# Shaping an antibody to the PB1 domain of auxin response factor 2

Our target is the PB1 domain of auxin response factor 2, a transcription factor from Arabidopsis thaliana. The site we are looking at spans helices, loops and strands, with hydrophobic side chains set among charged ones.

Here is the target: RSCTKVHKQGIALGRSVDLSKFQNYEELVAELDRLFEFNGELMAPKKDWLIVYTDEENDMMLVGDDPWQEFCCMVRKIFIYTKEE

And here is our starting antibody Fv: VH: EVQLVQSGAEVKKPGESLKISCKGSGYTFTSYWIGWVRQMPGKGLEWMGDIYPENSKTYYSEKFKVQVTISADKSISTAYLQWSSLKASDTAMYYCARGSVMRGNAFAYWGQGTLVTVSS VL: DIVMTQTPLSLSVTPGQPASISCRSSQSLLDSDGKSYLHWYLQKPGQSPQLLIYEASKRFEGVPDRFSGSGSGTDFTLKISRVEAEDVGVYYCMQVTYFPLTFGQGTKVEIK

Predicted structure:
């Protein structure tokens, strides 16, 4: 098993993360912050960003609502959107 | 086990500088925001600001923005709260706390507090 | 700034009886993701605050089930189904939906 594709709104090139490197959501979100150069904003208390994922049935769900282990089994792709619109 | 350990109590005079510390252990220090909270004697809790130690990005409450400096040294897993010139009105208990994005950025873990007393 | 108003400011409870604390925000705390970022803390005498409830209704790990939270938007309630001696202290709500982060003024709970 390799990597999960991550897409940020407005950026054509997706990135990949290896979920096996992380113990929890905070570590994942911190890596996404680094990869997409959010400069801490993805981790910030102010909620400017929405992080969602699709499962194998292509249903869209919020990242963080499920237990970490279940999330790791379900996730296909991750998407990062701005909440401004 | 997640722990935040703060530096010891301080007794200072007005005009003196001070830097207090908060050392995190038992977790990946750079993956979490650290907040500072003031509690004046007999009063409630006030958020002062947060720092993201990976890059030292900070948010300040406007009330405290010019009064204190929040910083971090990620190489030793430590956040700091600093005054260049203390006032008697700075007498308070100061807590550091770790926010968690998984818990709606609630402060799930708190340091033990650092009592700062500023008097002539 | 979002003002968080707690009522009552002080509460004296007979052991084993229920307690209820209200927290009201000056603006809705409901975020576009459907969550209200309202958290409850207990500060026992001489101790640091400890998290009880996050996101209005979710209990933090190790918190007894006699503590429950409810509400959305502007009106939130913390309930203790049976107050015990170790529950004494000051309860604070805190909102994280908007900067600056703000706490309620606190509700002191004492045993009669």
């Amino acid at each position: 098993r390799s990597c999960t594709k991550v897409h940020k709104q407005g950026i054509a090139l997706g990135r990949s993360v290896d979920l096996s490197k992380f113990q929890n959501y905070e570590e994942l979100v911190a890596e996404l912050d680094r990869l997409f150069e959010f400069n801490g904003e993805l981790m910030a208390p102010k909620k400017d960003w929405l992080i969602v994922y699709t499962d194998e049935e292509n249903d869209m769900m919020l990242v963080g609502d499920d237990p970490w282990q279940e999330f790791c089994c379900m996730v296909r792709k991750i998407f990062i959107y701005t909440k401004e619109e | 086990e997640v722990q935040l350990v703060q530096s010891g109590a301080e007794v200072k005079k007005p005009g003196e500088s001070l830097k207090i510390s908060c050392k995190g252990s038992g977790y990946t220090f750079t993956s979490y925001w650290i907040g500072w909270v003031r509690q004046m004697p007999g009063k409630g809790l006030e958020w002062m600001g947060d720092i993201y130690p990976e890059n030292s990005k900070t948010y300040y409450s406007e009330k405290f923005k010019v009064q204190v400096t929040i910083s971090a040294d990620k190489s030793i897993s430590t956040a700091y709260l600093q005054w260049s010139s203390l006032k008697a009105s700075d007498t308070a208990m100061y807590y550091c706390a770790r926010g968690s994005v998984m818990r709606g950025n609630a402060f799930a873990y708190w340091g033990q507090g650092t009592l700062v007393t500023v008097s002539s | 700034d979002i003002v968080m108003t707690q009522t009552p400011l002080s509460l004296s409870v007979t052991p084993g009886q229920p307690a209820s604390i209200s927290c009201r925000s000056s603006q809705s705390l409901l975020d576009s993701d459907g969550k209200s970022y309202l958290h409850w803390y207990l500060q026992k005498p001489g101790q640091s605050p400890q998290l009880l409830i996050y996101e209005a209704s979710k209990r933090f790990e190790g918190v007894p089930d006699r503590f429950s939270g409810s509400g959305s938007g502007t009106d939130f309630t913390l309930k203790i189904s049976r107050v015990e001696a170790e529950d004494v202290g000051v309860y604070y709500c805190m909102q994280v939906t908007y900067f600056p982060l703000t706490f309620g003024q606190g509700t002191k709970v004492e045993i009669k």

Binder residues carry the label VH or VL, and numbering is sequential along each chain. At the start, VH meets target Glu26 and the stretch from Asn39 to Pro45, while VL shares Pro45 and reaches target Asp65 and Lys83. Every structure, and every verdict on whether binding rises, falls or holds, is computed rather than measured.

## 1. VH p.Tyr52Phe/VH p.Met102Leu/VL p.Asp33Asn

The predicted effect of these mutations is neutral. VH Phe52 adds a contact with target Asn39. However, the backbone at VH Leu102 no longer hydrogen-bonds to target Glu26, and VL Asn33 trades a salt bridge with target Lys83 for contact with Leu50. Gains and losses may cancel. The starting sequence remains our working design.

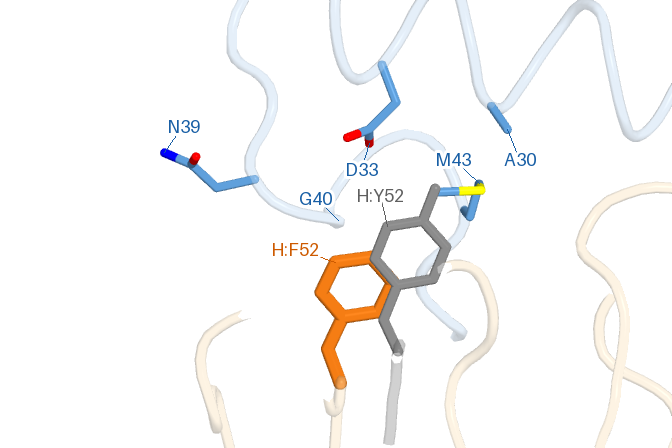
VH p.Tyr52Phe, with the old side chain gray, the new one orange, and target residues including Asn39, Gly40 and Met43 blue. The close-ups each come from a single predicted structure, whose polar contacts are dashed; the discussion ignores those that don't recur across predictions.

## 2. VH p.Tyr52Phe

Taken alone, this mutation has a positive predicted effect. The ring still lies against target Gly40 and Met43, and now meets Asn39 too. Tyrosine's hydroxyl had no hydrogen bond to the target, so removing it plausibly lets the ring settle better. It seems the other mutations in variant 1 offset this gain. We carry VH Phe52 forward.

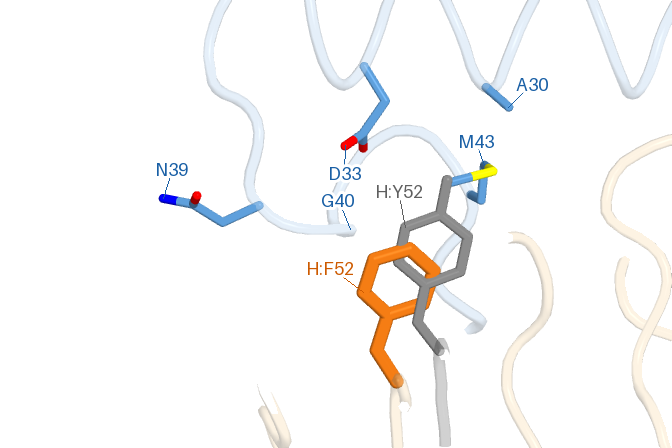
VH p.Tyr52Phe beside target Asn39, Gly40 and Met43.

## 3. VH p.Trp33Tyr/VL p.Phe60Tyr/VL p.Phe99Met

Here the predicted effect is neutral, and the working design stands. VH Tyr33 does much of tryptophan's job, bonding to the backbone of target Gly40 and covering Met43, Ala44 and Pro45. VL Met99 keeps phenylalanine's contact with target Lys46 and adds Pro45, while VL position 60 makes no lasting contact with either side chain.

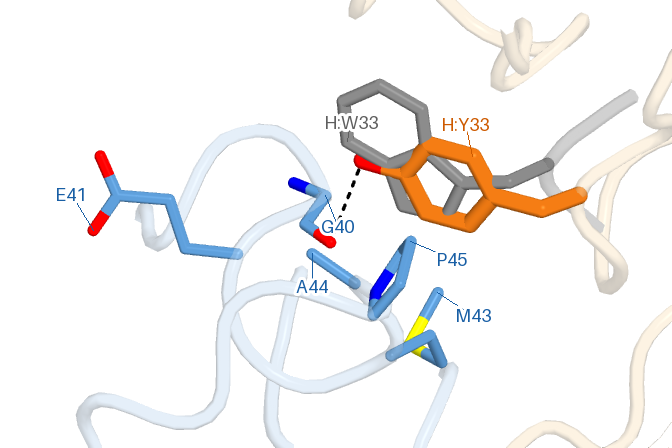
VH p.Trp33Tyr with target Gly40, Met43, Ala44 and Pro45.

## 4. VH p.Asn105Thr

The predicted effect is negative. VH Asn105 hydrogen-bonds to both target Lys47 and the backbone of Met43. Threonine bonds to the backbone of target Pro45 instead and merely rests against Lys47. Elsewhere, VH Ser100 loses its bond to target Glu26. The longer amide probably bridges this polar spot better, and we keep it.

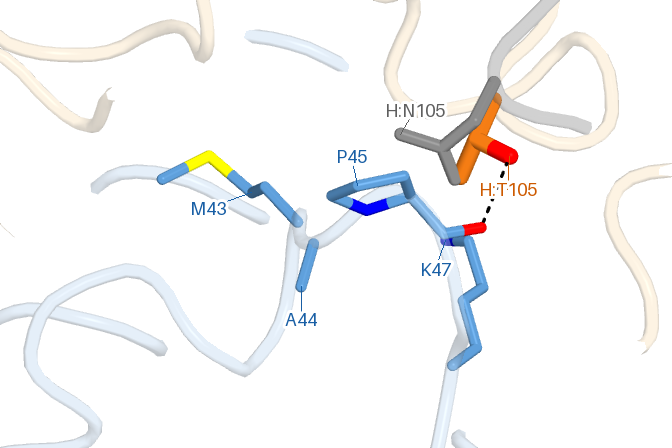
VH p.Asn105Thr among target Met43, Ala44, Pro45 and Lys47.

## 5. VH p.Met102His/VL p.Ser32Gln/VL p.Leu101Val

This combination comes out neutral in the prediction and is not adopted. VH His102 stays against target Tyr25 but gives up packing with Glu26, and the shorter VL Val101 only grazes target Pro45. Possibly in compensation, VL Gln32 reaches further than serine, meeting target Leu50, Lys83 and Glu84 and bonding to the Glu84 backbone.

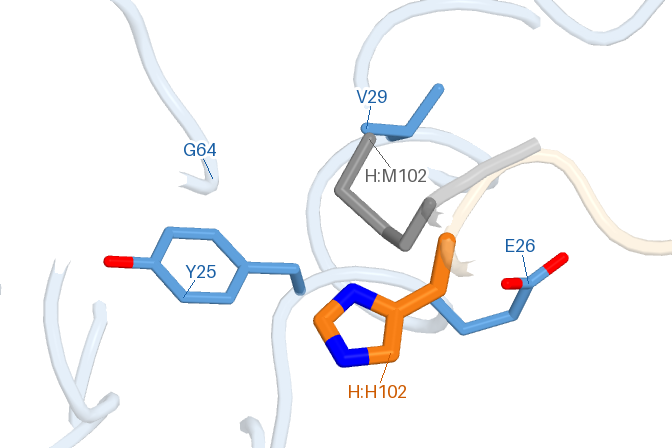
VH p.Met102His near target Tyr25, Glu26 and Val29.

## 6. VL p.Ser32Asp

This single mutation has a strongly negative predicted effect. Serine only brushes target Lys83, yet with aspartate the antibody cannot be placed reliably. Another carboxylate between VL Asp31 and VL Asp33, near target Glu84, might cause repulsion, but we have no trustworthy contacts to check that against. Serine stays.

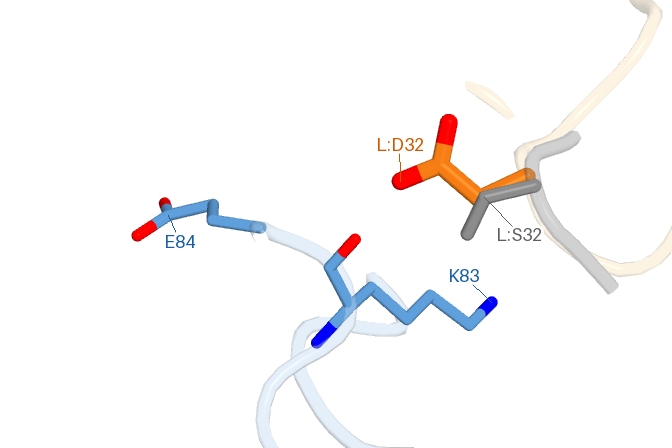
VL p.Ser32Asp with target Lys83 and Glu84.

## 7. VH p.Ser31Asn/VL p.Ser36Asn/VL p.Phe60Tyr

Together these have a positive predicted effect, and all three enter the working design. VH Asn31 settles against target Ala30, which serine only skimmed. Neither VL position touches the target steadily, before or after, and backbone hydrogen bonds from VH to target Glu26 disappear. The contacts therefore explain the gain poorly, and we cannot credit any one mutation.

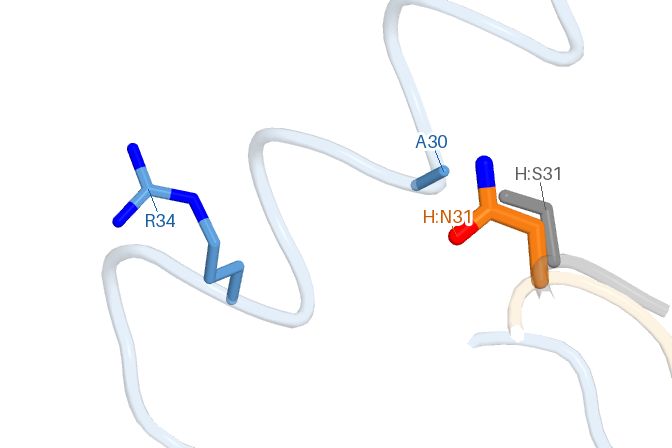
VH p.Ser31Asn beside target Ala30 and Arg34.

## 8. VH p.Asn31Phe/VL p.Val96Leu/VL p.Phe99Ser

The predicted effect is negative by a wide margin, so we keep none of these. VH Phe31 extends from target Ala30 to Arg34. Meanwhile, VL Ser99 loses the contact phenylalanine had with target Pro45, and VL Leu96 scarcely reaches that proline, where valine sat against it. Uncovering its nonpolar ring is a plausible cost, though the mutations are not separated.

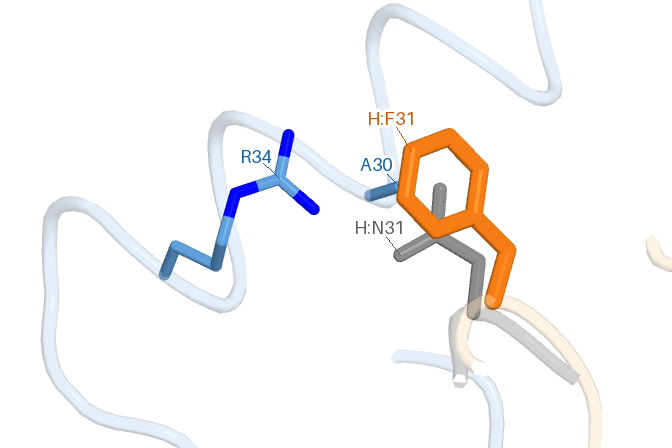
VH p.Asn31Phe beside target Ala30 and Arg34.

## 9. VH p.Trp33Val

We see a large negative predicted effect. Tryptophan spreads across target Gly40, Met43, Ala44 and Pro45 and hydrogen-bonds to the Gly40 backbone. Valine retains only Met43, and VH Lys57 also loses its salt bridge to target Glu41. A small branched side chain apparently cannot cover so broad a surface. We retain tryptophan.

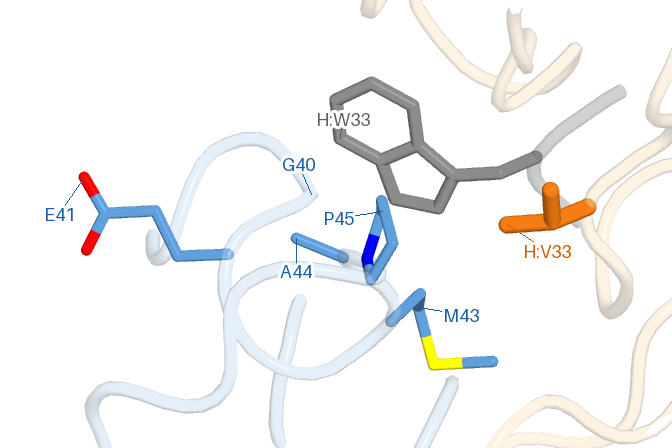
VH p.Trp33Val with target Gly40, Met43, Ala44 and Pro45.

## 10. VH p.Trp33Tyr

With tyrosine at the same position, the predicted effect is neutral. It loses target Gly40 here, hydrogen bond included, but still covers Met43, Ala44 and Pro45. Set beside valine, this suggests that a broad aromatic face matters more than that bond. The working design is unchanged.

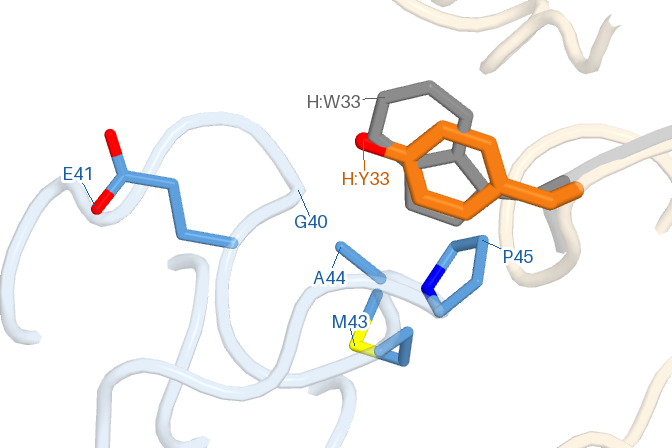
VH p.Trp33Tyr near target Gly40, Met43, Ala44 and Pro45.

## 11. VH p.Asn31Phe/VH p.Lys57Tyr/VH p.Thr58Ser

For this variant the predicted effect is strongly negative, and we set it aside. Beforehand, VH Asn31 touches target Ala30, VH Lys57 pairs with target Glu41, and VH Thr58 has no stable contact. Afterwards, no dependable binding arrangement emerges. Removing the positive charge may contribute, but so may the added bulk.

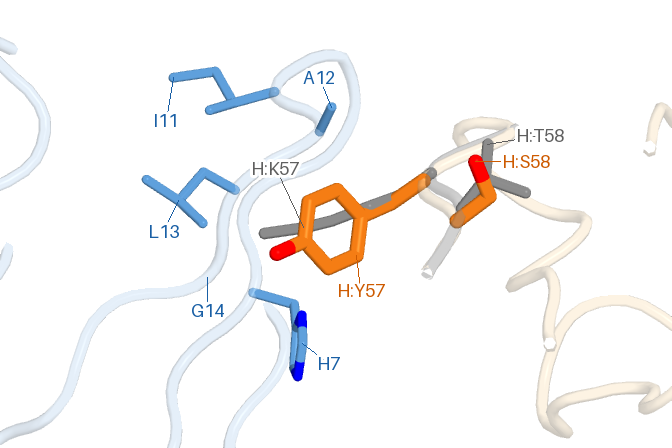
VH p.Lys57Tyr/VH p.Thr58Ser, with the old binder overlaid on the new pose, near target His7, Ile11, Ala12, Leu13 and Gly14.

## 12. VH p.Val101Glu/VL p.Tyr37Trp/VL p.Leu101Tyr

The predicted effect is large and negative. VH Val101 lies against hydrophobic target Val29 and Met43. Glutamate keeps those neighbours but brings its charge close to target Glu26. VL Trp37 preserves contact with target Lys47, and VL Tyr101 meets Pro45 more fully than leucine did. Repulsion is the natural suspect, although the larger rings could also cost something. None is carried forward.

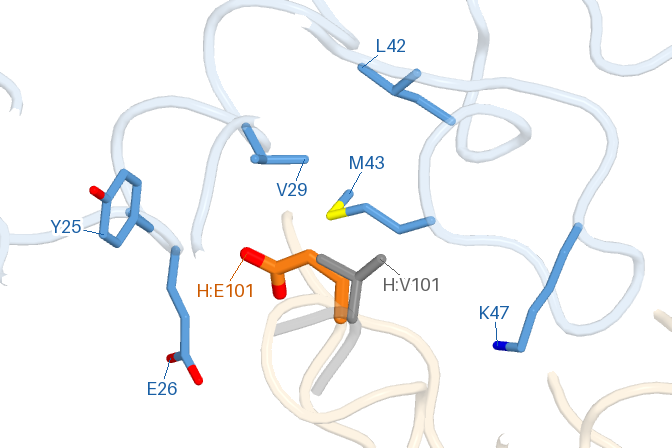
VH p.Val101Glu among target Glu26, Val29 and Met43.

## 13. VH p.Ser100Tyr

This mutation's predicted effect is negative. Serine hydrogen-bonds to target Glu26, whereas tyrosine just leans on it. VH Arg98 gains a salt bridge to that glutamate, but VH Asn55 loses its bond to the backbone of target Asn39. The bulky ring seems to shift the wider interface, and we stay with serine.

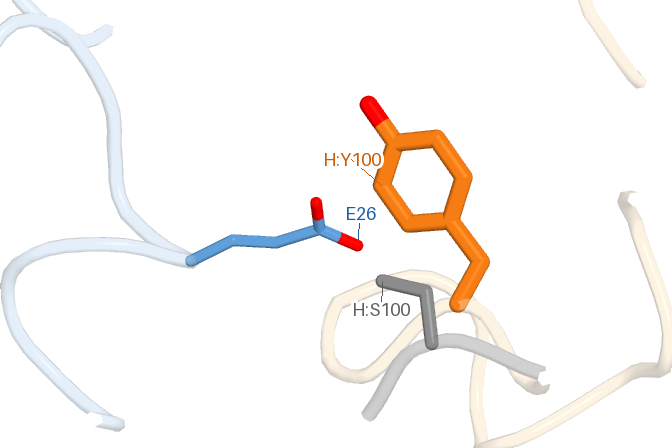
VH p.Ser100Tyr next to target Glu26.

## 14. VH p.Asn31Phe/VH p.Lys57Tyr/VH p.Ser100Thr

A strongly negative predicted effect leaves the working design as it is. The original side chains engage target Ala30, Glu41 and Glu26 respectively, but the new complex is too uncertain to interpret. The first two mutations also occur in variant 11, which casts suspicion on them without telling them apart.

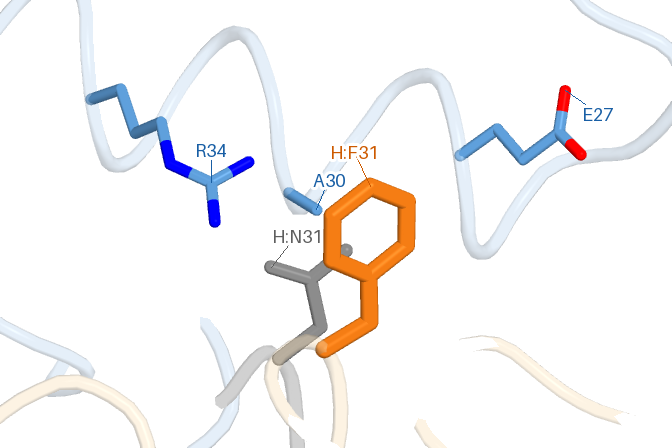
VH p.Asn31Phe with target Glu27, Ala30 and Arg34.

## 15. VH p.Asn31Ser/VH p.Lys57Phe/VH p.Val101Ile

The predicted effect is again sharply negative, and we drop the variant. With no reliable placement, we cannot follow the former contacts with target Ala30, Glu41, Val29 and Met43. Every variant with an aromatic at VH position 57 behaves this way, though always with other mutations present. Losing the salt bridge is probably not the whole reason, since the neutral variants 1 and 3 lose it too.

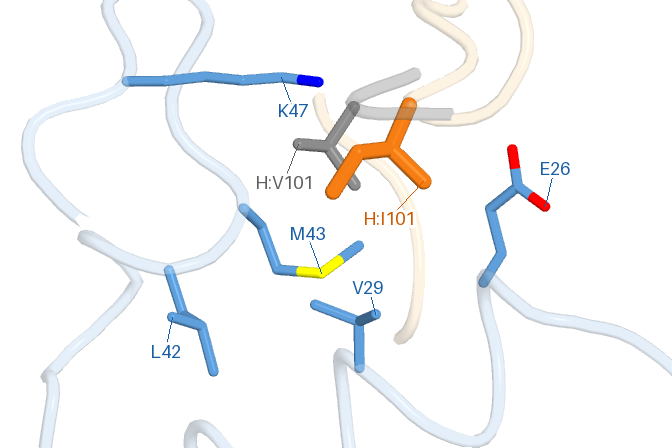
VH p.Val101Ile near target Glu26, Val29 and Met43.

## 16. VH p.Phe52Thr/VH p.Tyr59Asn/VL p.Phe99Met

The predicted effect is strongly positive, and we adopt all three mutations. VH Thr52 keeps target Met43 and exchanges Asn39 and Gly40 for Ala44. VH Asn59 gives up target Glu41 and Lys46 and only grazes Pro45, while VL Met99 holds Pro45 but releases Lys46.

The neighbours rearrange too: VH Glu54 and VH Asn55 take over target Gly40 from VH Trp33, and VH Asn31 leaves target Ala30. Removing bulky rings may let the loops seat differently, but the credit belongs to the combination.

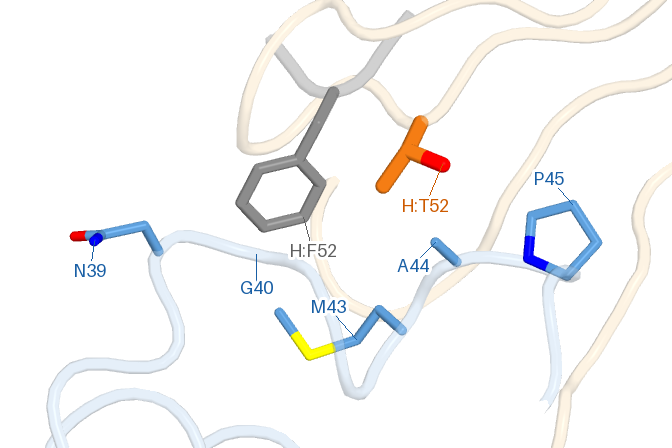
VH p.Phe52Thr with target Asn39, Gly40, Met43 and Ala44.

## The final design and what the target asks for

Variant 16 is our best design overall, with a confidently modelled interface and far better predicted binding than the start. It carries VH p.Ser31Asn/VH p.Tyr52Thr/VH p.Tyr59Asn and VL p.Ser36Asn/VL p.Phe60Tyr/VL p.Phe99Met.

Here is its sequence: VH: EVQLVQSGAEVKKPGESLKISCKGSGYTFTNYWIGWVRQMPGKGLEWMGDITPENSKTNYSEKFKVQVTISADKSISTAYLQWSSLKASDTAMYYCARGSVMRGNAFAYWGQGTLVTVSS VL: DIVMTQTPLSLSVTPGQPASISCRSSQSLLDSDGKNYLHWYLQKPGQSPQLLIYEASKRYEGVPDRFSGSGSGTDFTLKISRVEAEDVGVYYCMQVTYMPLTFGQGTKVEIK

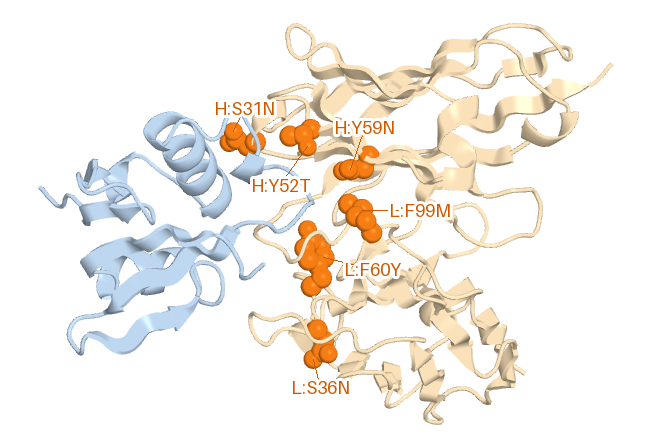
The final complex, with the target pale blue, the binder pale orange, and side chains that differ from the start as orange spheres.

So what do the predictions favor? First comes nonpolar cover. Target Pro45 takes an aromatic at VH position 33 and a hydrophobic side chain at VL position 99. VH Val101 sits on target Met43, and VH Met102 lies across target Tyr25, Val29 and Val63. Smaller polar residues at VH positions 52 and 59 are favored, at least together with VL Met99.

Around that cover, the predictions favor compact hydrogen-bonding side chains, with VH Ser100 at target Glu26 and VH Asn105 along the backbone near target Pro45. The best model also pairs opposite charges: VH Lys57 with target Glu41, VL Lys35 and VL Lys58 with target Asp65, and VL Asp31 with target Lys83.

As for what to avoid, single mutations argue against VH Val33, VH Tyr100, VH Thr105 and VL Asp32. More tentatively, because the evidence comes from combinations, the predictions disfavor aromatics at VH positions 31 and 57, an acid facing target Glu26, and stripping the nonpolar cover from target Pro45.